Substitutions in a nanobody against a mycothiol-dependent maleylpyruvate isomerase metal-binding domain-containing protein

Target, from Actinomycetota (possibly one domain of the protein): MSKGAIEGLQAEVIRAKELFATLTPEEWAAPSGCTGWRVQDVAQHMAAVYQQIAAADTIEVDVSAAEGAEATAEVVVQARKEWTVDQVVAAYDEWSEKGVAALAALQEPPMADTVVPLGDLGSHPMHLLGDAIAFDHYCHLRHDIGAAVDRAARLPKDPTVLGPAVDWMLAGLPQMCADALASAPQQPINLVFDGPAAHSFCLTPGDPAAGPQWIIANGADDDAPVIRTTAHDFISWATKRADWRDTSTGDVSQPTVAAVLDVVNVI

Starting nanobody, numbered sequentially along the chain: QVQLVESGGGLVQVGGSLRLSCVVSGSVLSIFLMGWYRQAPGKRREMVADIFVFNTTDYAGSVKGRFTISRDNAKKTSYLQMNNVKPEDTGVYYCRLFSDGEYWGQGTQVTVSS

Here is the predicted structure of the unmutated complex.
Amino acid sequence: MSKGAIEGLQAEVIRAKELFATLTPEEWAAPSGCTGWRVQDVAQHMAAVYQQIAAADTIEVDVSAAEGAEATAEVVVQARKEWTVDQVVAAYDEWSEKGVAALAALQEPPMADTVVPLGDLGSHPMHLLGDAIAFDHYCHLRHDIGAAVDRAARLPKDPTVLGPAVDWMLAGLPQMCADALASAPQQPINLVFDGPAAHSFCLTPGDPAAGPQWIIANGADDDAPVIRTTAHDFISWATKRADWRDTSTGDVSQPTVAAVLDVVNVI
Amino acid sequence: QVQLVESGGGLVQVGGSLRLSCVVSGSVLSIFLMGWYRQAPGKRREMVADIFVFNTTDYAGSVKGRFTISRDNAKKTSYLQMNNVKPEDTGVYYCRLFSDGEYWGQGTQVTVSS
């Protein structure tokens, strides 16, 4: 299931390295789509994620008190705030190679199917870390660095990375959004992604006997509203970087659709 | 080659505290998951706590709020802080890790007495 994630990541690493080689000092210093982070800080974070995967014991700052993925990222970014661009690029070069190799090893039994806690991201089989990092890279390059650097925003919408990124988001969405969706109208919604990594599914309440957790169902619910978007845009609006209304068509004006989609927040 | 050595087990009074340690020896590249499992007499081995390389944790419902798992990546060590222990916490506690494979320790006995 996650072999394609490793291929997509390898392509994304090449794109990131090529992009970083072209950034000007002004572009490196620009505010990114991540509030409080320069473009440089996003690139440093991308390197640090690989470093944590491949060799967590080499991270020089103590993150044990940080609660959750975003707090951990912030601690590391702040500790490295005074790094030069050259240090950031060197770290990305080294750790992207080692991190991808480590993620590839997680595709093998018995590790692949071992469920691990990811805190506020939920509990998932280890092989999905590859898909999670494909999502992380796609989003940071195109939506976060791309907020400041147009050529990053226009990087290819490559289905070899988009597919795994969506797979991660859909695997994580029920767990990440469980509490918010429990309080939302219990309205199933058909979602259709046009364009690269085309996909369709139904976001629907689960079995009441199993509790309030919603599920991602294959196939449409013929009685439910239909919302059309793209995988590329879904990554932006489902992470609250954009409003889903701006890039969606179909049954967009129904209040119950809005009540459900407004609480979707994949992190 | 790779070995997990548990320590810190023993006798503890109901309501007391105990701290277990698991030290990894040998050559490993990356320790993705460290965990503690336990087995009471006549029962199946059950998960107690897991901690992932990102410091994210999961706990069995019966220990949540009383036990805390932590890890020191530089020392390749996990800790299980057991507070407010109960008689049902009695059992053999096993350290588990995933790195380039799955490894288990030999276990350490914890006995809760009144």

All structures and changes in binding described here came from computation, not from experiment.

1. The first trial made L33F in CDR1 of the starting design, which served as the reference. The binder's Leu33 had rested against Val116 on a target strand. The substitution was predicted to weaken binding. Phe33 made no consistent contact with the target, suggesting that a rigid ring could not settle where the smaller leucine had.

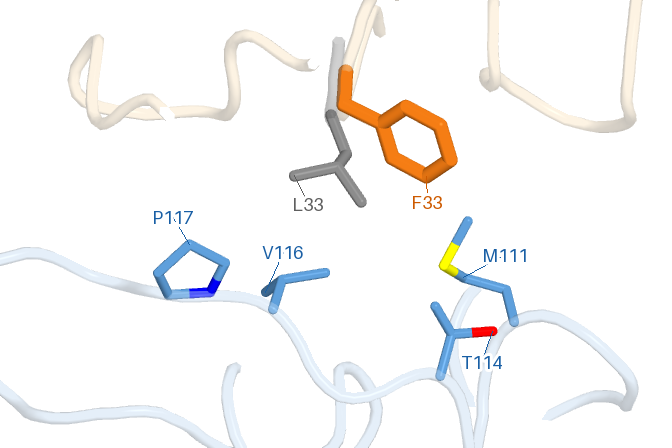
L33F beside the target's Met111, Thr114, Val116 and Pro117, with the old side chain in gray, the new one in orange and target residues in blue. Dashes in these pictures mark polar contacts in a single prediction; some don't hold up in repeat predictions, and the text doesn't count them.

2. F54D replaced a CDR2 ring that lay against the target's helical Gln52 and Ile53. It was computed to be strongly unfavorable. The variant could not be placed reliably on the target, so its contacts were unknown. Aspartate probably gave up nonpolar packing while bringing a charge that was costly to bury.

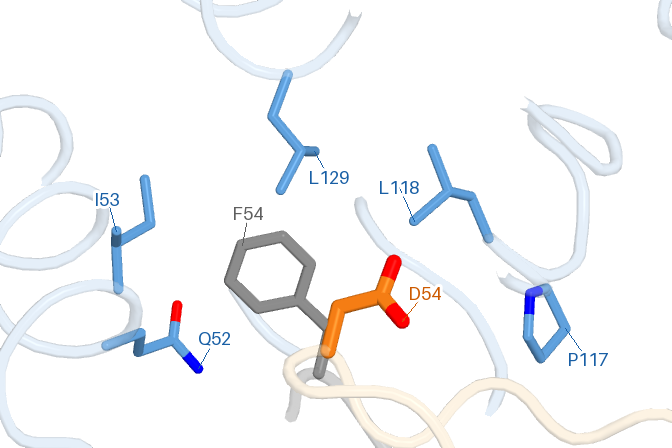
F54D, with the variant laid onto the earlier design's pose, near the target's Gln52, Ile53, Leu118 and Leu129.

3. This trial combined L33I+T56I. The binder's Leu33 had touched the target's Val116, while Thr56 in CDR2 had hydrogen-bonded to the backbone of the target's Pro117 and packed against Leu118 and Gly119. Predicted binding was essentially unchanged, and neither substitution was kept. Ile33 still met Val116, but Ile56, lacking a hydroxyl, retained only Leu118. New contacts elsewhere, including binder Phe54 with target Val49 and Thr72, may have offset the losses.

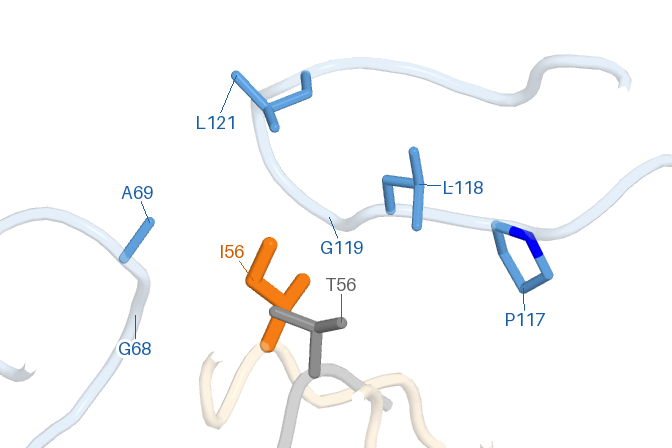
T56I near the target's Pro117, Leu118, Gly119 and Leu121.

4. T57V altered a CDR2 threonine that only grazed the target's Pro117. The substitution was computed to be neutral and was not retained. Valine, similar in shape, stayed just as peripheral, so the hydroxyl apparently contributed little.

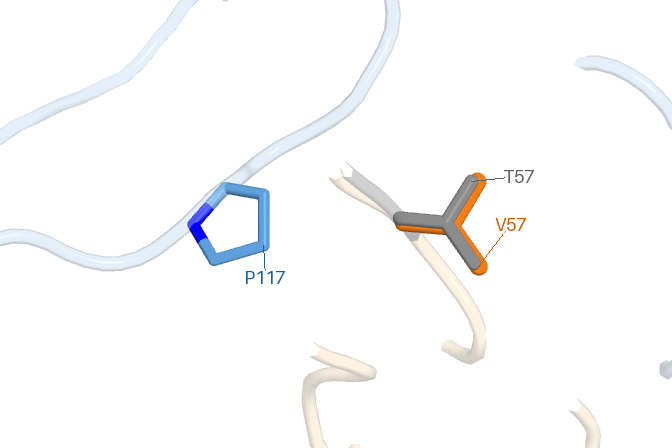
T57V beside the target's Pro117.

5. T56W returned to the binder threonine that bonded to the target's Pro117 backbone and lay against Leu118 and Gly119. A large weakening of binding was predicted. Trp56 spread across the target's Gly68, Ala69, Leu118, Gly119 and Leu121, but the hydrogen bond disappeared and the binder's Phe52 left Pro117. Because isoleucine had been tolerated without that bond in trial 3, bulk was the likelier problem. Touching more of the target did not mean fitting it better.

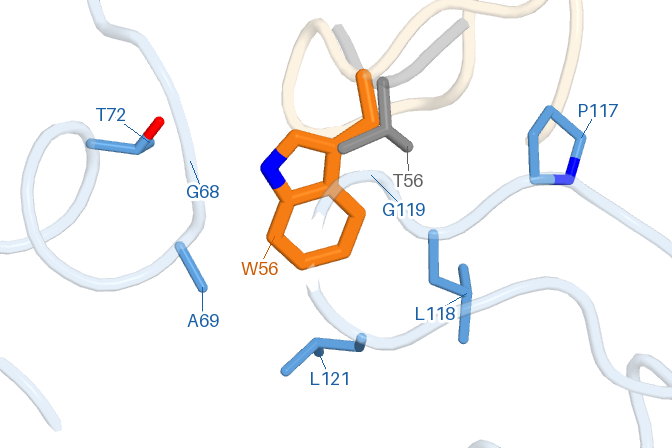
T56W among the target's Gly68, Ala69, Leu118, Gly119 and Leu121.

6. T56D put a carboxylate in place of the same threonine, the partner of the target's Pro117 to Gly119 stretch. It made no appreciable difference to predicted binding, and the reference stood. Asp56 packed along that stretch and hydrogen-bonded to the Gly119 backbone, while the binder's Asp50 lost contact with Pro117. One backbone bond seemed to have been traded for another of similar value.

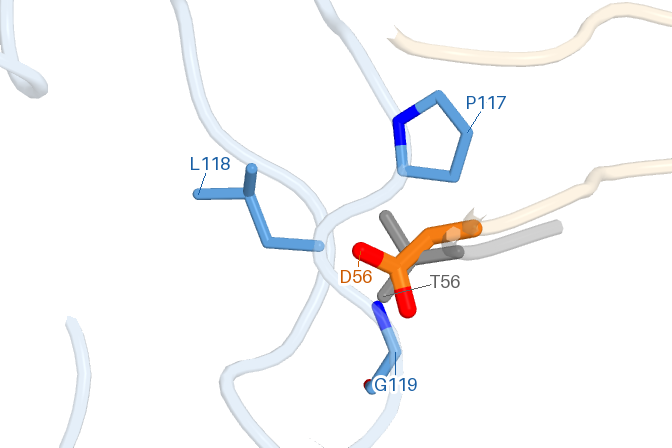
T56D alongside the target's Pro117, Leu118 and Gly119.

7. In CDR2, D58F exchanged an aspartate that sat against the target's Pro117. The result was computed to be highly unfavorable. Phe58 still touched the proline, but binder Phe52 lost it, and binder Phe32 lost the target's Met126. Although aromatic rings often pack well on proline, this one may have disturbed the seating of the other binder rings.

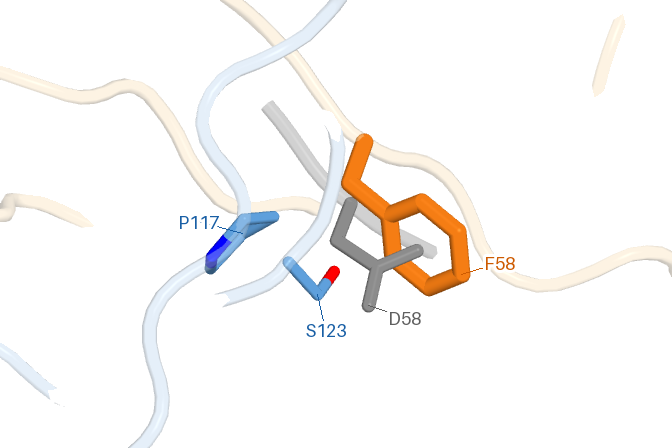
D58F near the target's Pro117 and Ser123.

8. F52W enlarged a CDR2 ring nestled among the target's Val116, Pro117, Leu118, Met126 and Leu129. This was predicted to weaken binding sharply. Trp52 held on to Val116 and Met126 only. The hydrophobic patch between strand and helix evidently suited phenylalanine but could not seat the wider indole.

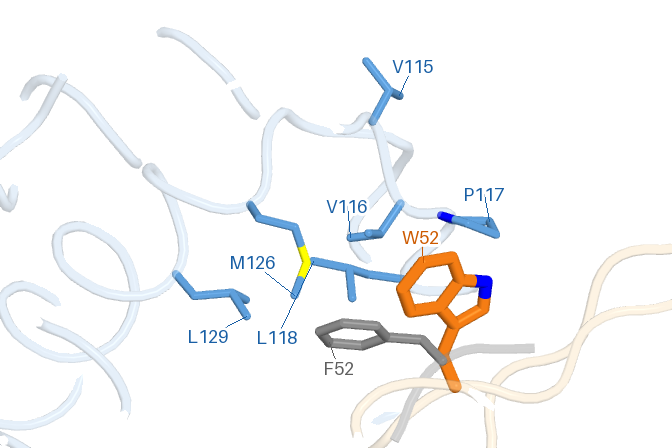
F52W among the target's Val116, Pro117, Leu118, Met126 and Leu129.

9. T56N placed an amide where the binder's threonine had bonded to the target's Pro117 backbone and touched Leu118 and Gly119. The substitution was predicted to strengthen binding, and the variant became the reference. Asn56 hydrogen-bonded to the target's Asp120 and packed against Gly119 and Leu121. The wider interface shifted too: binder Phe32, Val53 and Phe54 gained target Leu129, Gln52 and Val49, respectively, while binder Phe52 left Val116 and Pro117. Asparagine can donate a hydrogen bond to a carboxylate, as the similarly sized aspartate normally cannot, which may explain their different outcomes.

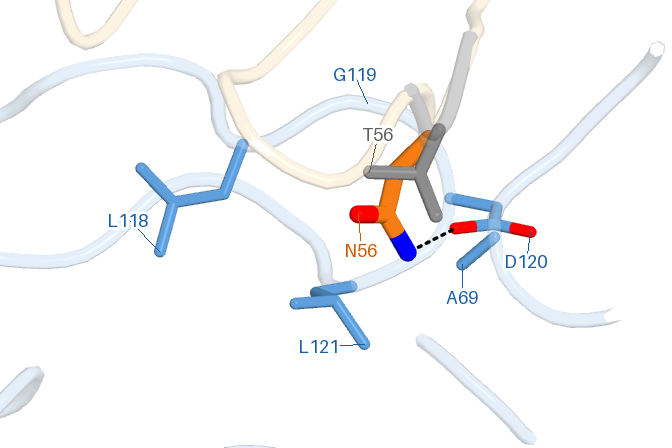
T56N, with the old binder laid onto the new pose, near the target's Gly119, Asp120 and Leu121.

10. V53K changed a CDR2 valine that packed against the target's Gln52 in the new reference. The computed effect was severely unfavorable. No trustworthy binding pose emerged, leaving the cause uncertain. A long, charged lysine may have been hard to accommodate against the target helix, next to the binder's Phe54.

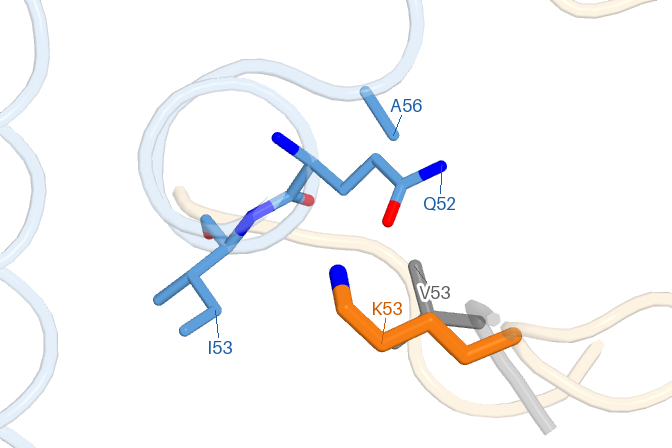
V53K near the target's Gln52, Ile53 and Ala56.

11. The next trial paired L33I+F52I. The binder's Leu33 had been touching the target's Val116 and Pro117, and Phe52 had been touching Leu118 and Leu129. Together the substitutions were predicted to weaken binding. Ile33 met Val116 and Leu118, whereas Ile52 kept Leu118 but fell short of Leu129. Binder Ser30 also lost its bond to the target's Ala54 backbone. The missing ring was a plausible cause, since L33I had been tolerated in trial 3, but neither substitution was tested alone.

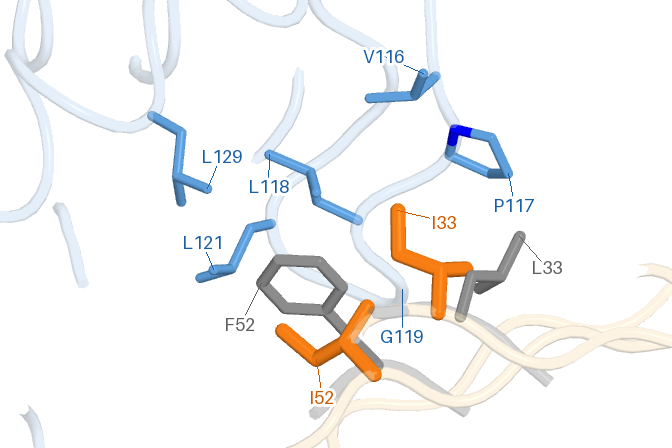
L33I+F52I near the target's Val116, Pro117, Leu118 and Leu129.

12. G101E added a charged side chain in CDR3, where glycine had scarcely reached the target's Met111. It was computed to be favorable and joined T56N in the reference. Glu101 was equally marginal to the interface, so its own contacts did not explain the gain. Farther away, binder Phe54 gained packing and a backbone-to-backbone hydrogen bond with the target's Ala69, and binder Phe52 regained the target's Met126, though some other contacts lapsed. An indirect effect on loop shape or positioning was possible.

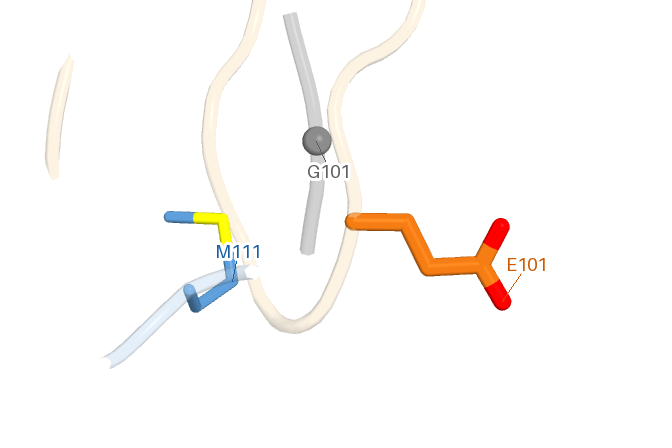
G101E near the target's Met111.

13. S30G removed a CDR1 side chain that hydrogen-bonded to the backbone of the target's Ile53 and Ala54 and packed against Ala54. Predicted binding stayed about level, and serine was retained. Gly30 merely brushed Ile53. Binder Leu29 picked up the target's Ala102, while binder Phe32 and Phe52 lost some packing. The serine's bonds thus appeared dispensable, perhaps because water could satisfy the same backbone groups.

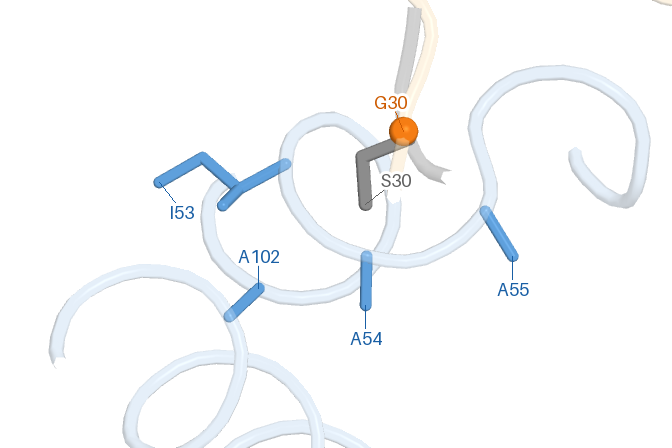
S30G near the target's Ile53, Ala54 and Ala102.

14. D50S+F98W changed CDR2 and CDR3 together. The binder's Asp50 had packed against the target's Pro117, and Phe98 against Met111 and Thr114. The pair was predicted to strengthen binding and was carried forward. Ser50 made little contact with Pro117, while Trp98 covered Met111, Val116 and Met126. Binder Phe32, Leu33 and Phe52 also gained target Ala102, Leu118 and Leu121, respectively, although Phe52 gave up Met126. The indole may have filled more hydrophobic surface, and serine may have spared the cost of burying a charge, but their contributions could not be separated.

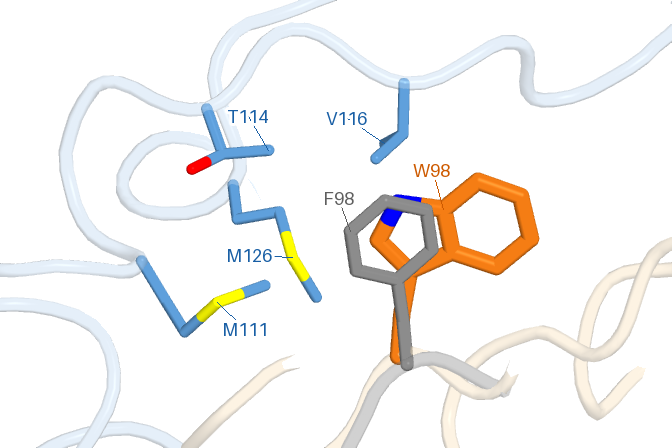
F98W among the target's Met111, Thr114, Val116 and Met126.

The best design carried D50S+T56N+F98W+G101E. It was predicted to bind much more strongly than the starting nanobody, with a confidently modelled interface.

Final sequence: QVQLVESGGGLVQVGGSLRLSCVVSGSVLSIFLMGWYRQAPGKRREMVASIFVFNNTDYAGSVKGRFTISRDNAKKTSYLQMNNVKPEDTGVYYCRLWSDEEYWGQGTQVTVSS

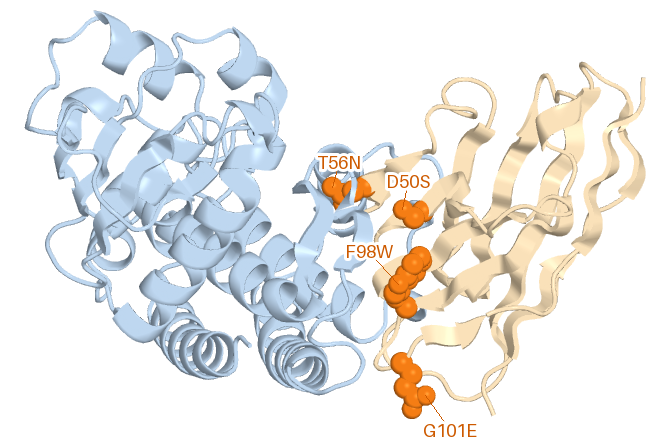
The whole final complex, with the target in pale blue, the binder in pale orange and the side chains that differ from the start as orange spheres.

Overall, the predictions favored closely fitted hydrophobic side chains on the target surface formed by Leu106, Met111, Val116, Leu118, Met126 and Leu129. The binder supplied these through Phe32 (never varied), Leu33, Phe52 and Trp98, the last introduced together with Ser50. Against the target's Val49, Gln52 and Ile53, the predictions favored keeping the binder's nonpolar Val53 and Phe54.

Polar contacts completed the interface. Binder position 56 did best with a compact amide able to bond to the target's Asp120. The binder's Asn55, also untested, bonded to the target's Val63, Ala66, Gly68 and Thr72. Glutamate was preferred to glycine at binder position 101 for unclear reasons, while positions 30 and 57 tolerated the substitutions tried. The changes to avoid, according to the predictions, were lysine at binder position 53, aspartate at 54, and aromatic side chains larger than the original residue at 33, 52, 56 or 58.